# Designing a minibinder for ribosome-binding factor A

The target is ribosome-binding factor A from Cupriavidus pinatubonensis.

Target sequence: MAKKGNISSRNLRISDQIQKELAEMIQREIRDPRLGLVTLQSVALTPDYAHAKVYFTVLGAEPEVAAAILKEKAGYLHSLLFKRLHIHTVPTLHFHHDTSVEHAIEMSKLINEANATRSKDD

Starting binder sequence: SPLVAPYIELGRQAGRMLAQHYSDRFGLSRRKARRVARRWLREYRRELRRLKRKKGDSLTRSEAYRFLKKAEVELTRRLREALAQ

Predicted structure:
């Protein structure tokens, strides 16, 4: 019987662990200086644990270039996760550029601009 | 300018973060990384102000954001060149 609409606490714990391990591994293991500074925003693990959507932002690289580098290394990162997590099934990694964080930053800047006009500055 | 000032600050933050990243990750000396980032920031500020003068009130937030993102890629290129030296 499939559970729709609910994410188990185990799923959330594994997703958080994957995010932490991937962040460290990307920093340590990907030596491509074109990648820029990658920040993992979240990991969404499917209910069957077969796939992980890894949402990221990047500083200093075009998102498409960073995504391509991460995709090229996805198999390697998957193999490292397998060794580190000691779980029977390690999800296939799918990297997605997180446009929602960029949207939130844009809205924050609009709020700061409105506040700066009100409180006076330069 | 209510549009230019926030993007100058975002550029300053990007410069600091990328310089630190290349120093920590790839062993670029902190002094060299900071020098590259400072020179880049001066140019970025100058070019952003030139863009604002050229476009005036027609400069959109999306255009300013895209300008920043292109400039960040250029900073990465310069930091990579400094690594090779």
């Amino acid at each position: 019987m499939a559970k729709k609409g609910n994410i188990s606490s185990r799923n959330l714990r594994i997703s958080d662990q994957i995010q932490k391990e991937l962040a460290e591994m990307i920093q340590r293991e990907i030596r491509d200086p074109r990648l820029g500074l990658v920040t993992l925003q979240s990991v969404a693990l499917t209910p069957d644990y077969a796939h992980a959507k890894v949402y990221f932002t990047v500083l200093g690289a075009e998102p498409e270039v960073a995504a391509a580098i991460l995709k090229e290394k996805a198999g390697y990162l998957h193999s490292l996760l397998f060794k580190r997590l000691h779980i029977h099934t390690v999800p296939t990694l799918h990297f997605h550029h997180d446009t929602s964080v960029e949207h939130a930053i844009e809205m924050s800047k609009l709020i700061n601009e409105a506040n700066a006009t009100r409180s006076k500055d330069d | 300018s209510p549009l230019v000032a926030p993007y100058i600050e975002l550029g300053r933050q990007a410069g600091r973060m990328l310089a630190q990243h290349y120093s920590d990750r790839f062993g670029l000396s902190r002094r060299k990384a900071r020098r590259v980032a400072r020179r880049w920031l001066r140019e970025y500020r100058r070019e952003l102000r030139r863009l604002k003068r050229k476009k005036g009130d027609s400069l959109t937030r999306s255009e300013a954001y895209r300008f920043l993102k292109k400039a960040e890629v250029e900073l990465t290129r310069r930091l990579r060149e400094a690594l090779a030296q």

All structures and effects on binding described here are a prediction model's plausible guesses, not measurements.

## Around the target's L59 and the following loop

The starting binder is the first incumbent, meaning the best design so far. Its L18, in helix 1, rests against target L59 and G60. Where does the L18T variant land relative to the incumbent?

Prediction: Far below it. The binder no longer has a reliable placement on the target. Threonine is shorter and more polar than leucine, and probably cannot cover this hydrophobic spot.

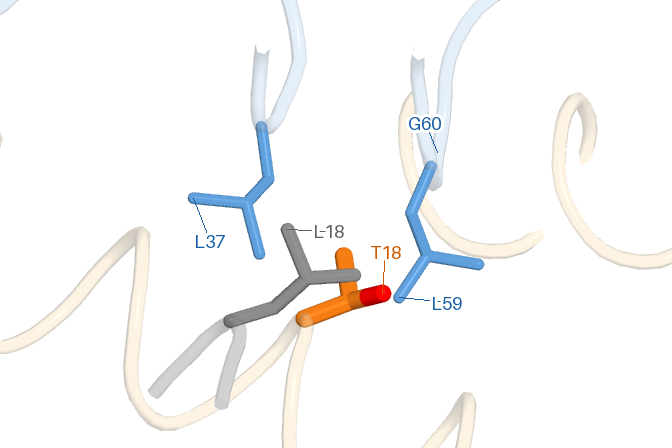
L18T beside target L37, L59 and G60, with the old side chain in gray, the new one in orange and target residues in blue. In every panel, a dashed line is a polar contact in that particular model; only those that persist from model to model count as bonds in the text.

Binder V73, in helix 3, sits against the target's loop residues A61 and E62. Quick sanity check on V73R: gain, loss, or wash?

Prediction: Loss. The modelled placement becomes uncertain. Arginine could in principle pair with target E62, but its long, charged side chain may not fit where the compact valine does.

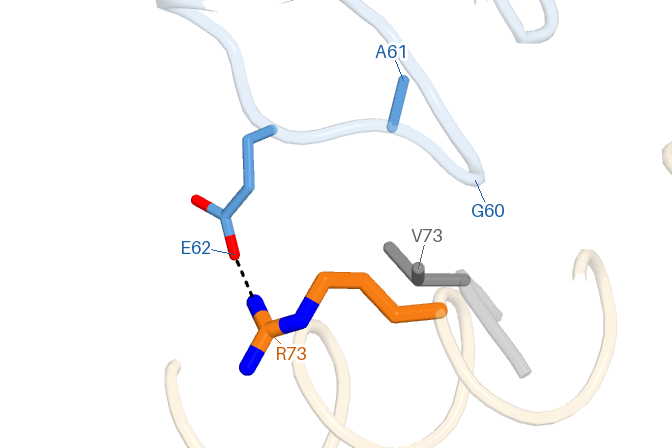
V73R beside target G60, A61 and E62.

Binder A14, in helix 1, only grazes target L59. What is the net effect of A14G on binding?

Prediction: No appreciable effect. Glycine keeps the same marginal contact, suggesting that the alanine methyl group contributes little. The incumbent stays.

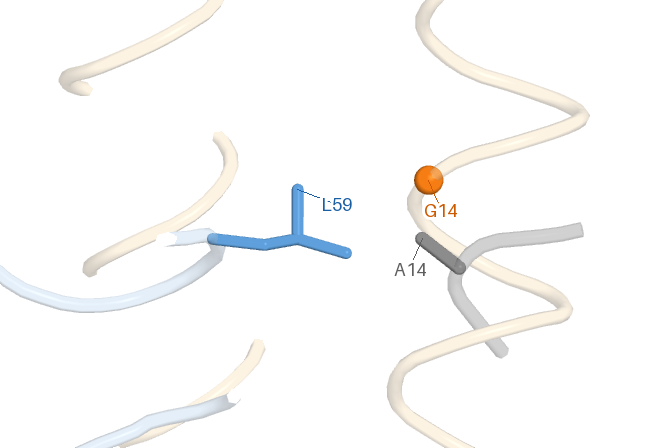
A14G beside target L59.

## The target's I105 helix and the periphery

Binder S62, in helix 3, has no consistent contact with the target. Where does S62L land relative to the incumbent?

Prediction: Above it, so S62L is carried forward. The binder shifts, and L62 meets target I105. Binder Y65 now lies against target V101 and I105, while binder E72 leaves target L59. Leucine probably helps by extending the interface onto the hydrophobic face of this target helix.

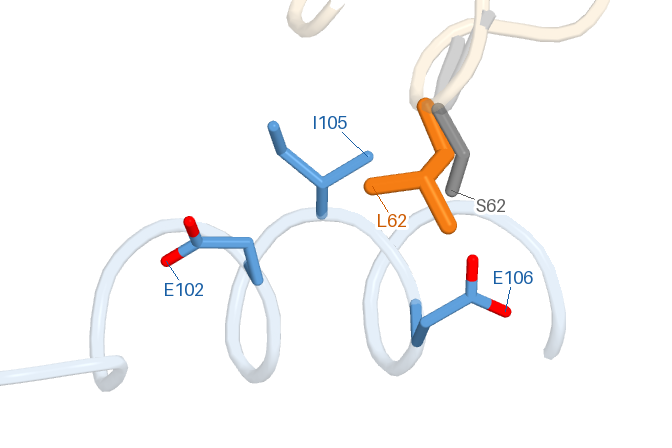
S62L beside target E102, I105 and E106, with the old binder laid onto the new pose.

Binder K54, in helix 2, also lacks a steady partner on the target. Is K54R a gain, a loss, or a wash?

Prediction: Wash. Arginine finds no partner either, and exchanging positive residues away from the interface seems to matter little. K54 stays.

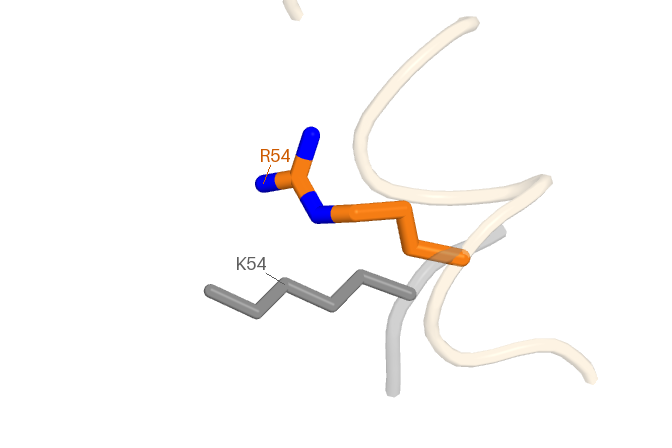
K54R, with no target residue close enough to be drawn.

Binder R61, in helix 3, brushes target I105 and S108. What is the net effect on binding of reversing its charge with R61E?

Prediction: A net gain, and the edit is kept. E61 settles against target I105, presumably through the nonpolar stem of its side chain. A negative charge may also suit the start of this arginine- and lysine-rich binder helix.

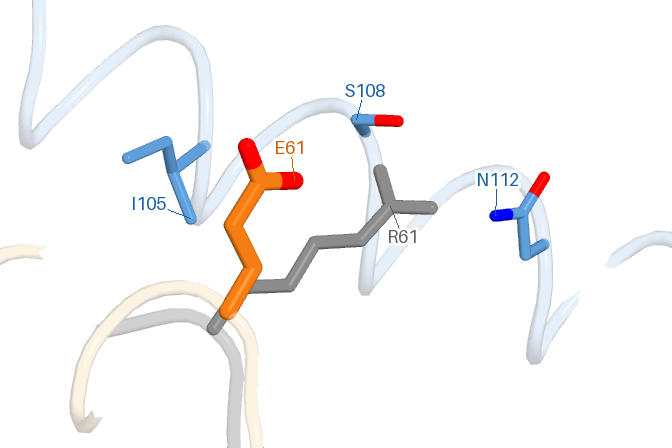
R61E beside target I105, S108 and N112.

Back in helix 1, binder A14 still makes only glancing contact with target L59. Where does A14S land relative to the incumbent?

Prediction: Above it, and A14S joins R61E+S62L. Serine also just grazes L59. Binder Y22 stops resting on target P33 and binder F26 leaves target D32, while binder R80 is no longer close to the positive target R34. Less repulsion might help, but the contacts do not clearly explain the gain.

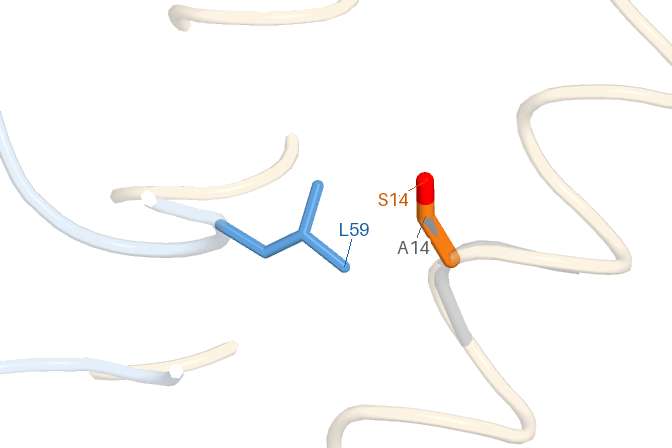
A14S beside target L59.

## Aromatic side chains at the interface

Binder F26, in helix 1, lies against target R31 and P33. Quick check on F26W: gain, loss, or wash?

Prediction: A large loss. W26 touches P33 and hydrogen-bonds to its backbone, but gives up R31. Binder Y22 and R25 lose their hydrogen bonds to the backbones of target P33 and Q27, respectively. The larger ring seems to unsettle its neighbours in this incumbent, despite contacts gained between binder L62 and target I105 and between binder E72 and target L59.

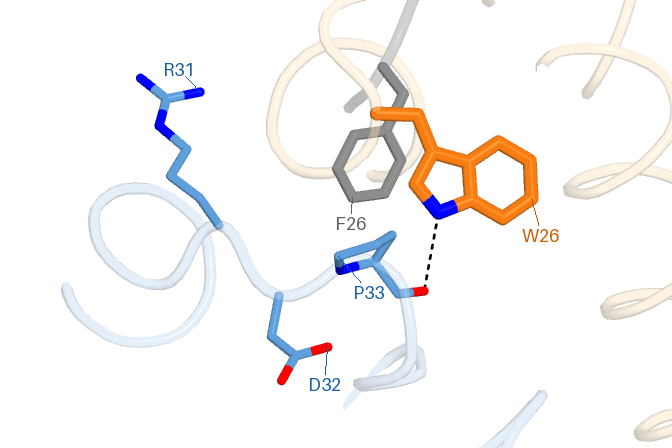
F26W beside target R31, D32 and P33.

Binder Y65, in helix 3, spans target V101, E102 and I105. What does Y65N do to binding overall?

Prediction: A large net loss. Asparagine reaches only I105, and binder K69 loses its hydrogen bond to the backbone of target V58. A small polar amide probably cannot replace a broad ring lying across the helix.

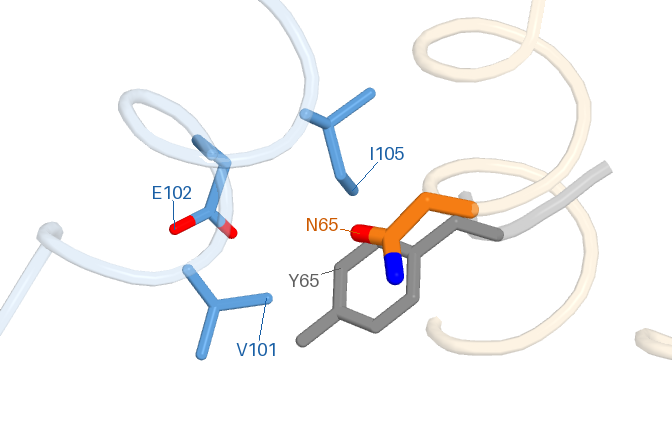
Y65N beside target V101, E102 and I105.

## Where helix 3 faces the target's G60 and P33

Binder T76 touches target G60 and hydrogen-bonds to its backbone. Where does T76F land relative to the incumbent?

Prediction: Far below it. Phenylalanine contacts target G36 and G60, but the hydrogen bond is gone. Binder M17 leaves target L37, binder F26 leaves target R31, and binder Y22 loses its bond to target P33. The ring likely acts as a wedge that disturbs the seating of helix 1.

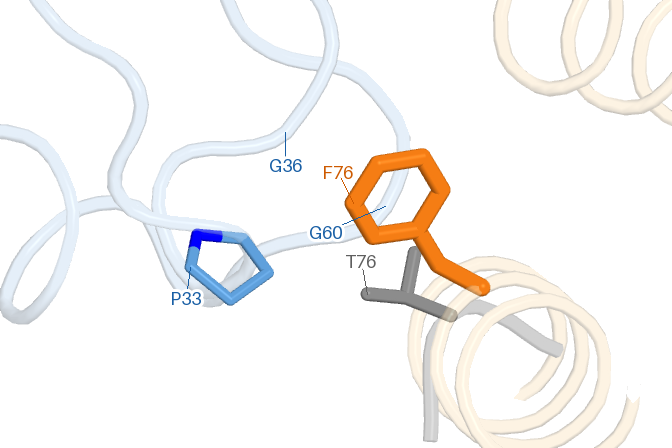
T76F beside target P33, G36 and G60.

Binder L83, near the end of helix 3, makes no lasting target contact. Is L83M a gain, a loss, or a wash?

Prediction: Wash, so L83 stays. Methionine skims target P33, and binder Y22 leans on that proline again. Binder R25 trades a hydrogen bond with target I30 for one with R31. Position 83 appears too peripheral to matter much.

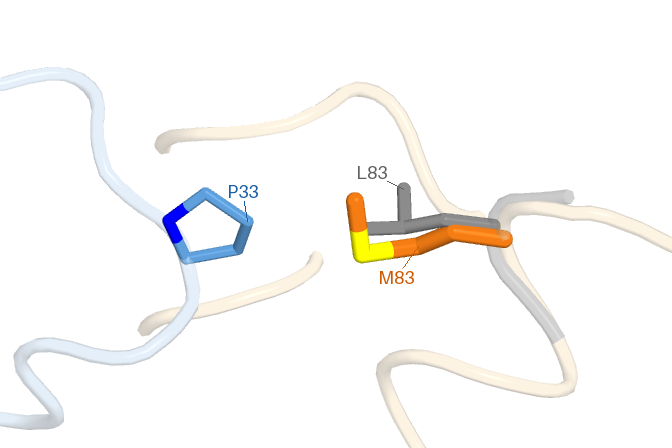
L83M beside target P33.

Binder T76 still holds its hydrogen bond to target G60. What is the net effect on binding of removing the side chain with T76G?

Prediction: A net gain, and T76G is carried forward. Glycine hardly reaches G60 and forfeits that bond, and binder R25 loses its bonds to the backbones of target Q27 and I30. In return, binder H21, Y22 and F26 gain contact with target G36, P33 and D32, respectively, and R25's charge is no longer near target R31's. Taken with T76F, this suggests that less bulk here lets helix 1 seat better.

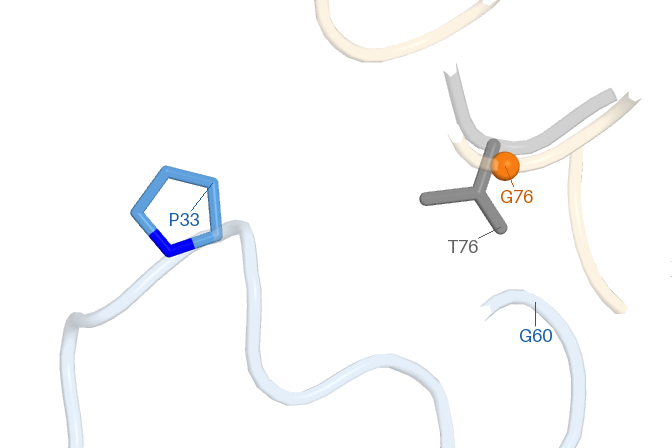
T76G beside target P33 and G60.

## Along the target's R31 to P33 stretch

Binder R25, in helix 1, now makes a backbone hydrogen bond with target R31. Where does R25L land relative to the incumbent?

Prediction: Below it. Leucine rests on R31, and binder D24 gains a salt bridge and a backbone hydrogen bond with that residue. However, binder M17, L18 and F26 lose contact with target L59, G60 and R31, respectively. The local gains apparently cost more valuable packing along helix 1.

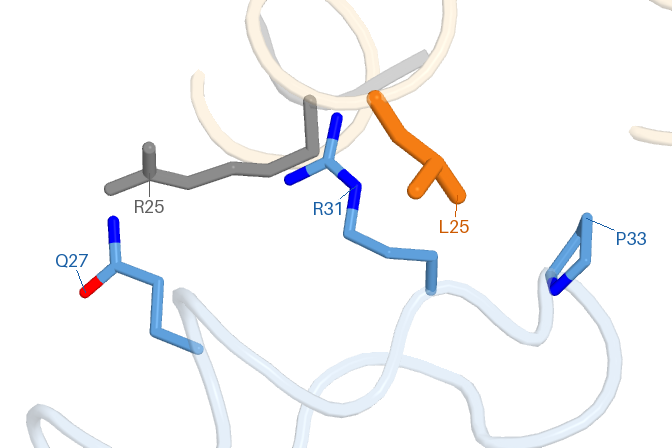
R25L beside target Q27, R31 and P33.

In this incumbent, binder L83 lightly brushes target P33. Quick check on L83I: gain, loss, or wash?

Prediction: Wash, and the edit is not kept. Isoleucine has no regular target contact, though binder R25 regains its hydrogen bond to the backbone of target Q27. As with methionine, the shape of this outlying hydrophobic residue seems unimportant.

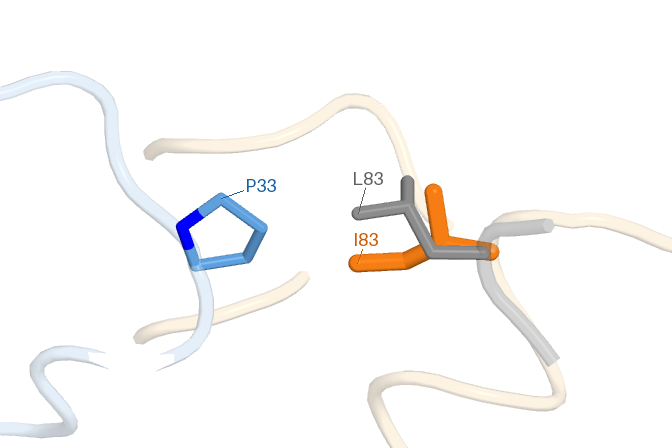
L83I beside target P33.

Binder R25, with its backbone bond to target R31, can also be replaced by an unbranched, uncharged residue. What is the net effect of R25M on binding?

Prediction: A net loss. Methionine keeps the bond and lies against target R31, D32 and P33, yet binder M17, L18 and F26 lose the same contacts as with leucine. A hydrophobic residue here may draw helix 1 toward this stretch at the expense of its fit elsewhere.

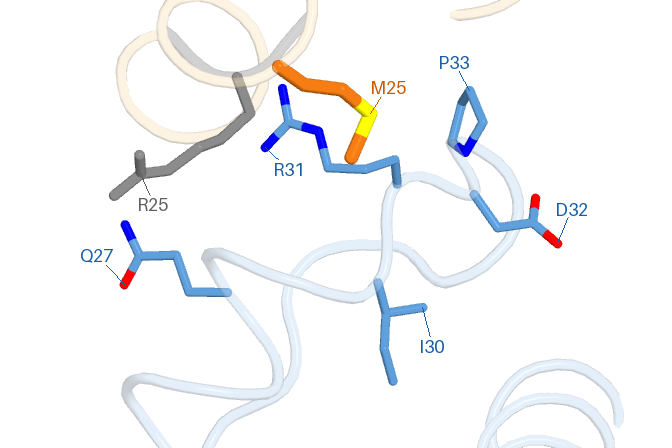
R25M beside target Q27, I30, R31, D32 and P33.

Binder F26 now contacts target R31, D32 and P33. Where does F26W land against an incumbent that carries T76G?

Prediction: On par, so F26 stays. Tryptophan keeps the same partners. Binder R25 regains its bond to target Q27 but nears the like charge of R31, while binder H21 and Y22 lose their packing against target G36 and P33. The same edit was very costly with T76 present, so glycine may leave the binder room to accommodate the larger ring.

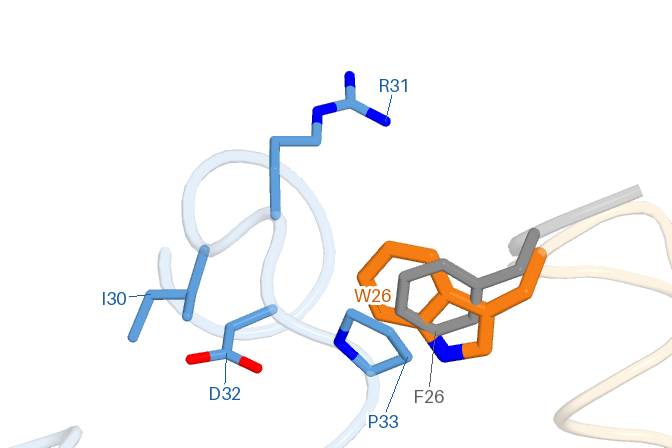
F26W beside target I30, R31, D32 and P33.

## The whole interface

The best design is A14S+R61E+S62L+T76G. It is predicted to bind far better than the start, with a confidently modelled interface.

Final binder sequence: SPLVAPYIELGRQSGRMLAQHYSDRFGLSRRKARRVARRWLREYRRELRRLKRKKGDSLTELEAYRFLKKAEVELGRRLREALAQ

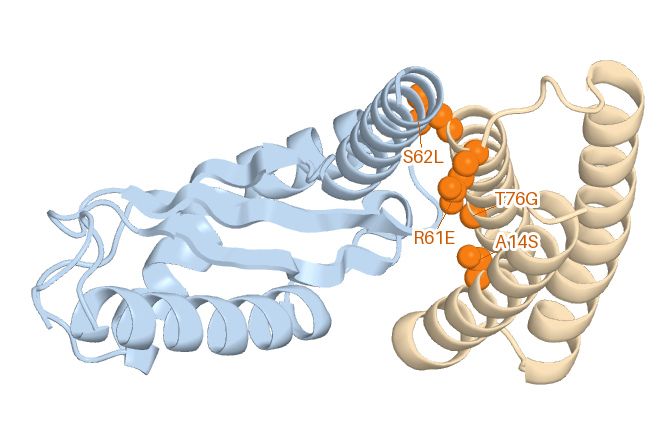
The final complex, with the target in pale blue, the binder in pale orange and the side chains that differ from the start as orange spheres.

On binder helix 1, the predictions favor hydrophobic M17 and L18 over the target's L37, L59 and G60 patch. Binder H21 and Y22 add hydrogen bonds to the backbone of target G36 and P33, and an aromatic ring at 26 covers target R31 through P33, with phenylalanine the safer choice. Arginine is preferred at binder position 25, and serine at 14 for unclear reasons.

On helix 3, they favor E61, a hydrophobic L62 and the broad ring of Y65 against the target helix spanning V101 to E106, where binder R66 forms a salt bridge with target E102. A compact V73 suits target A61 and E62, and glycine at 76 leaves room beside target G60. Binder R80 lies against target P33 and R34 and bonds to the G60 backbone. The roles of binder M17, H21, Y22, R66 and R80 rest on modelled contacts alone, since no variant changes them.

The predictions argue against small polar residues at binder positions 18 and 65, arginine at 73, bulk at 76 and hydrophobic replacements at 25, while conservative edits at 54 and 83 offer little. Overall, they favor side chains that let both helices sit well over those that add local contacts but disturb the rest.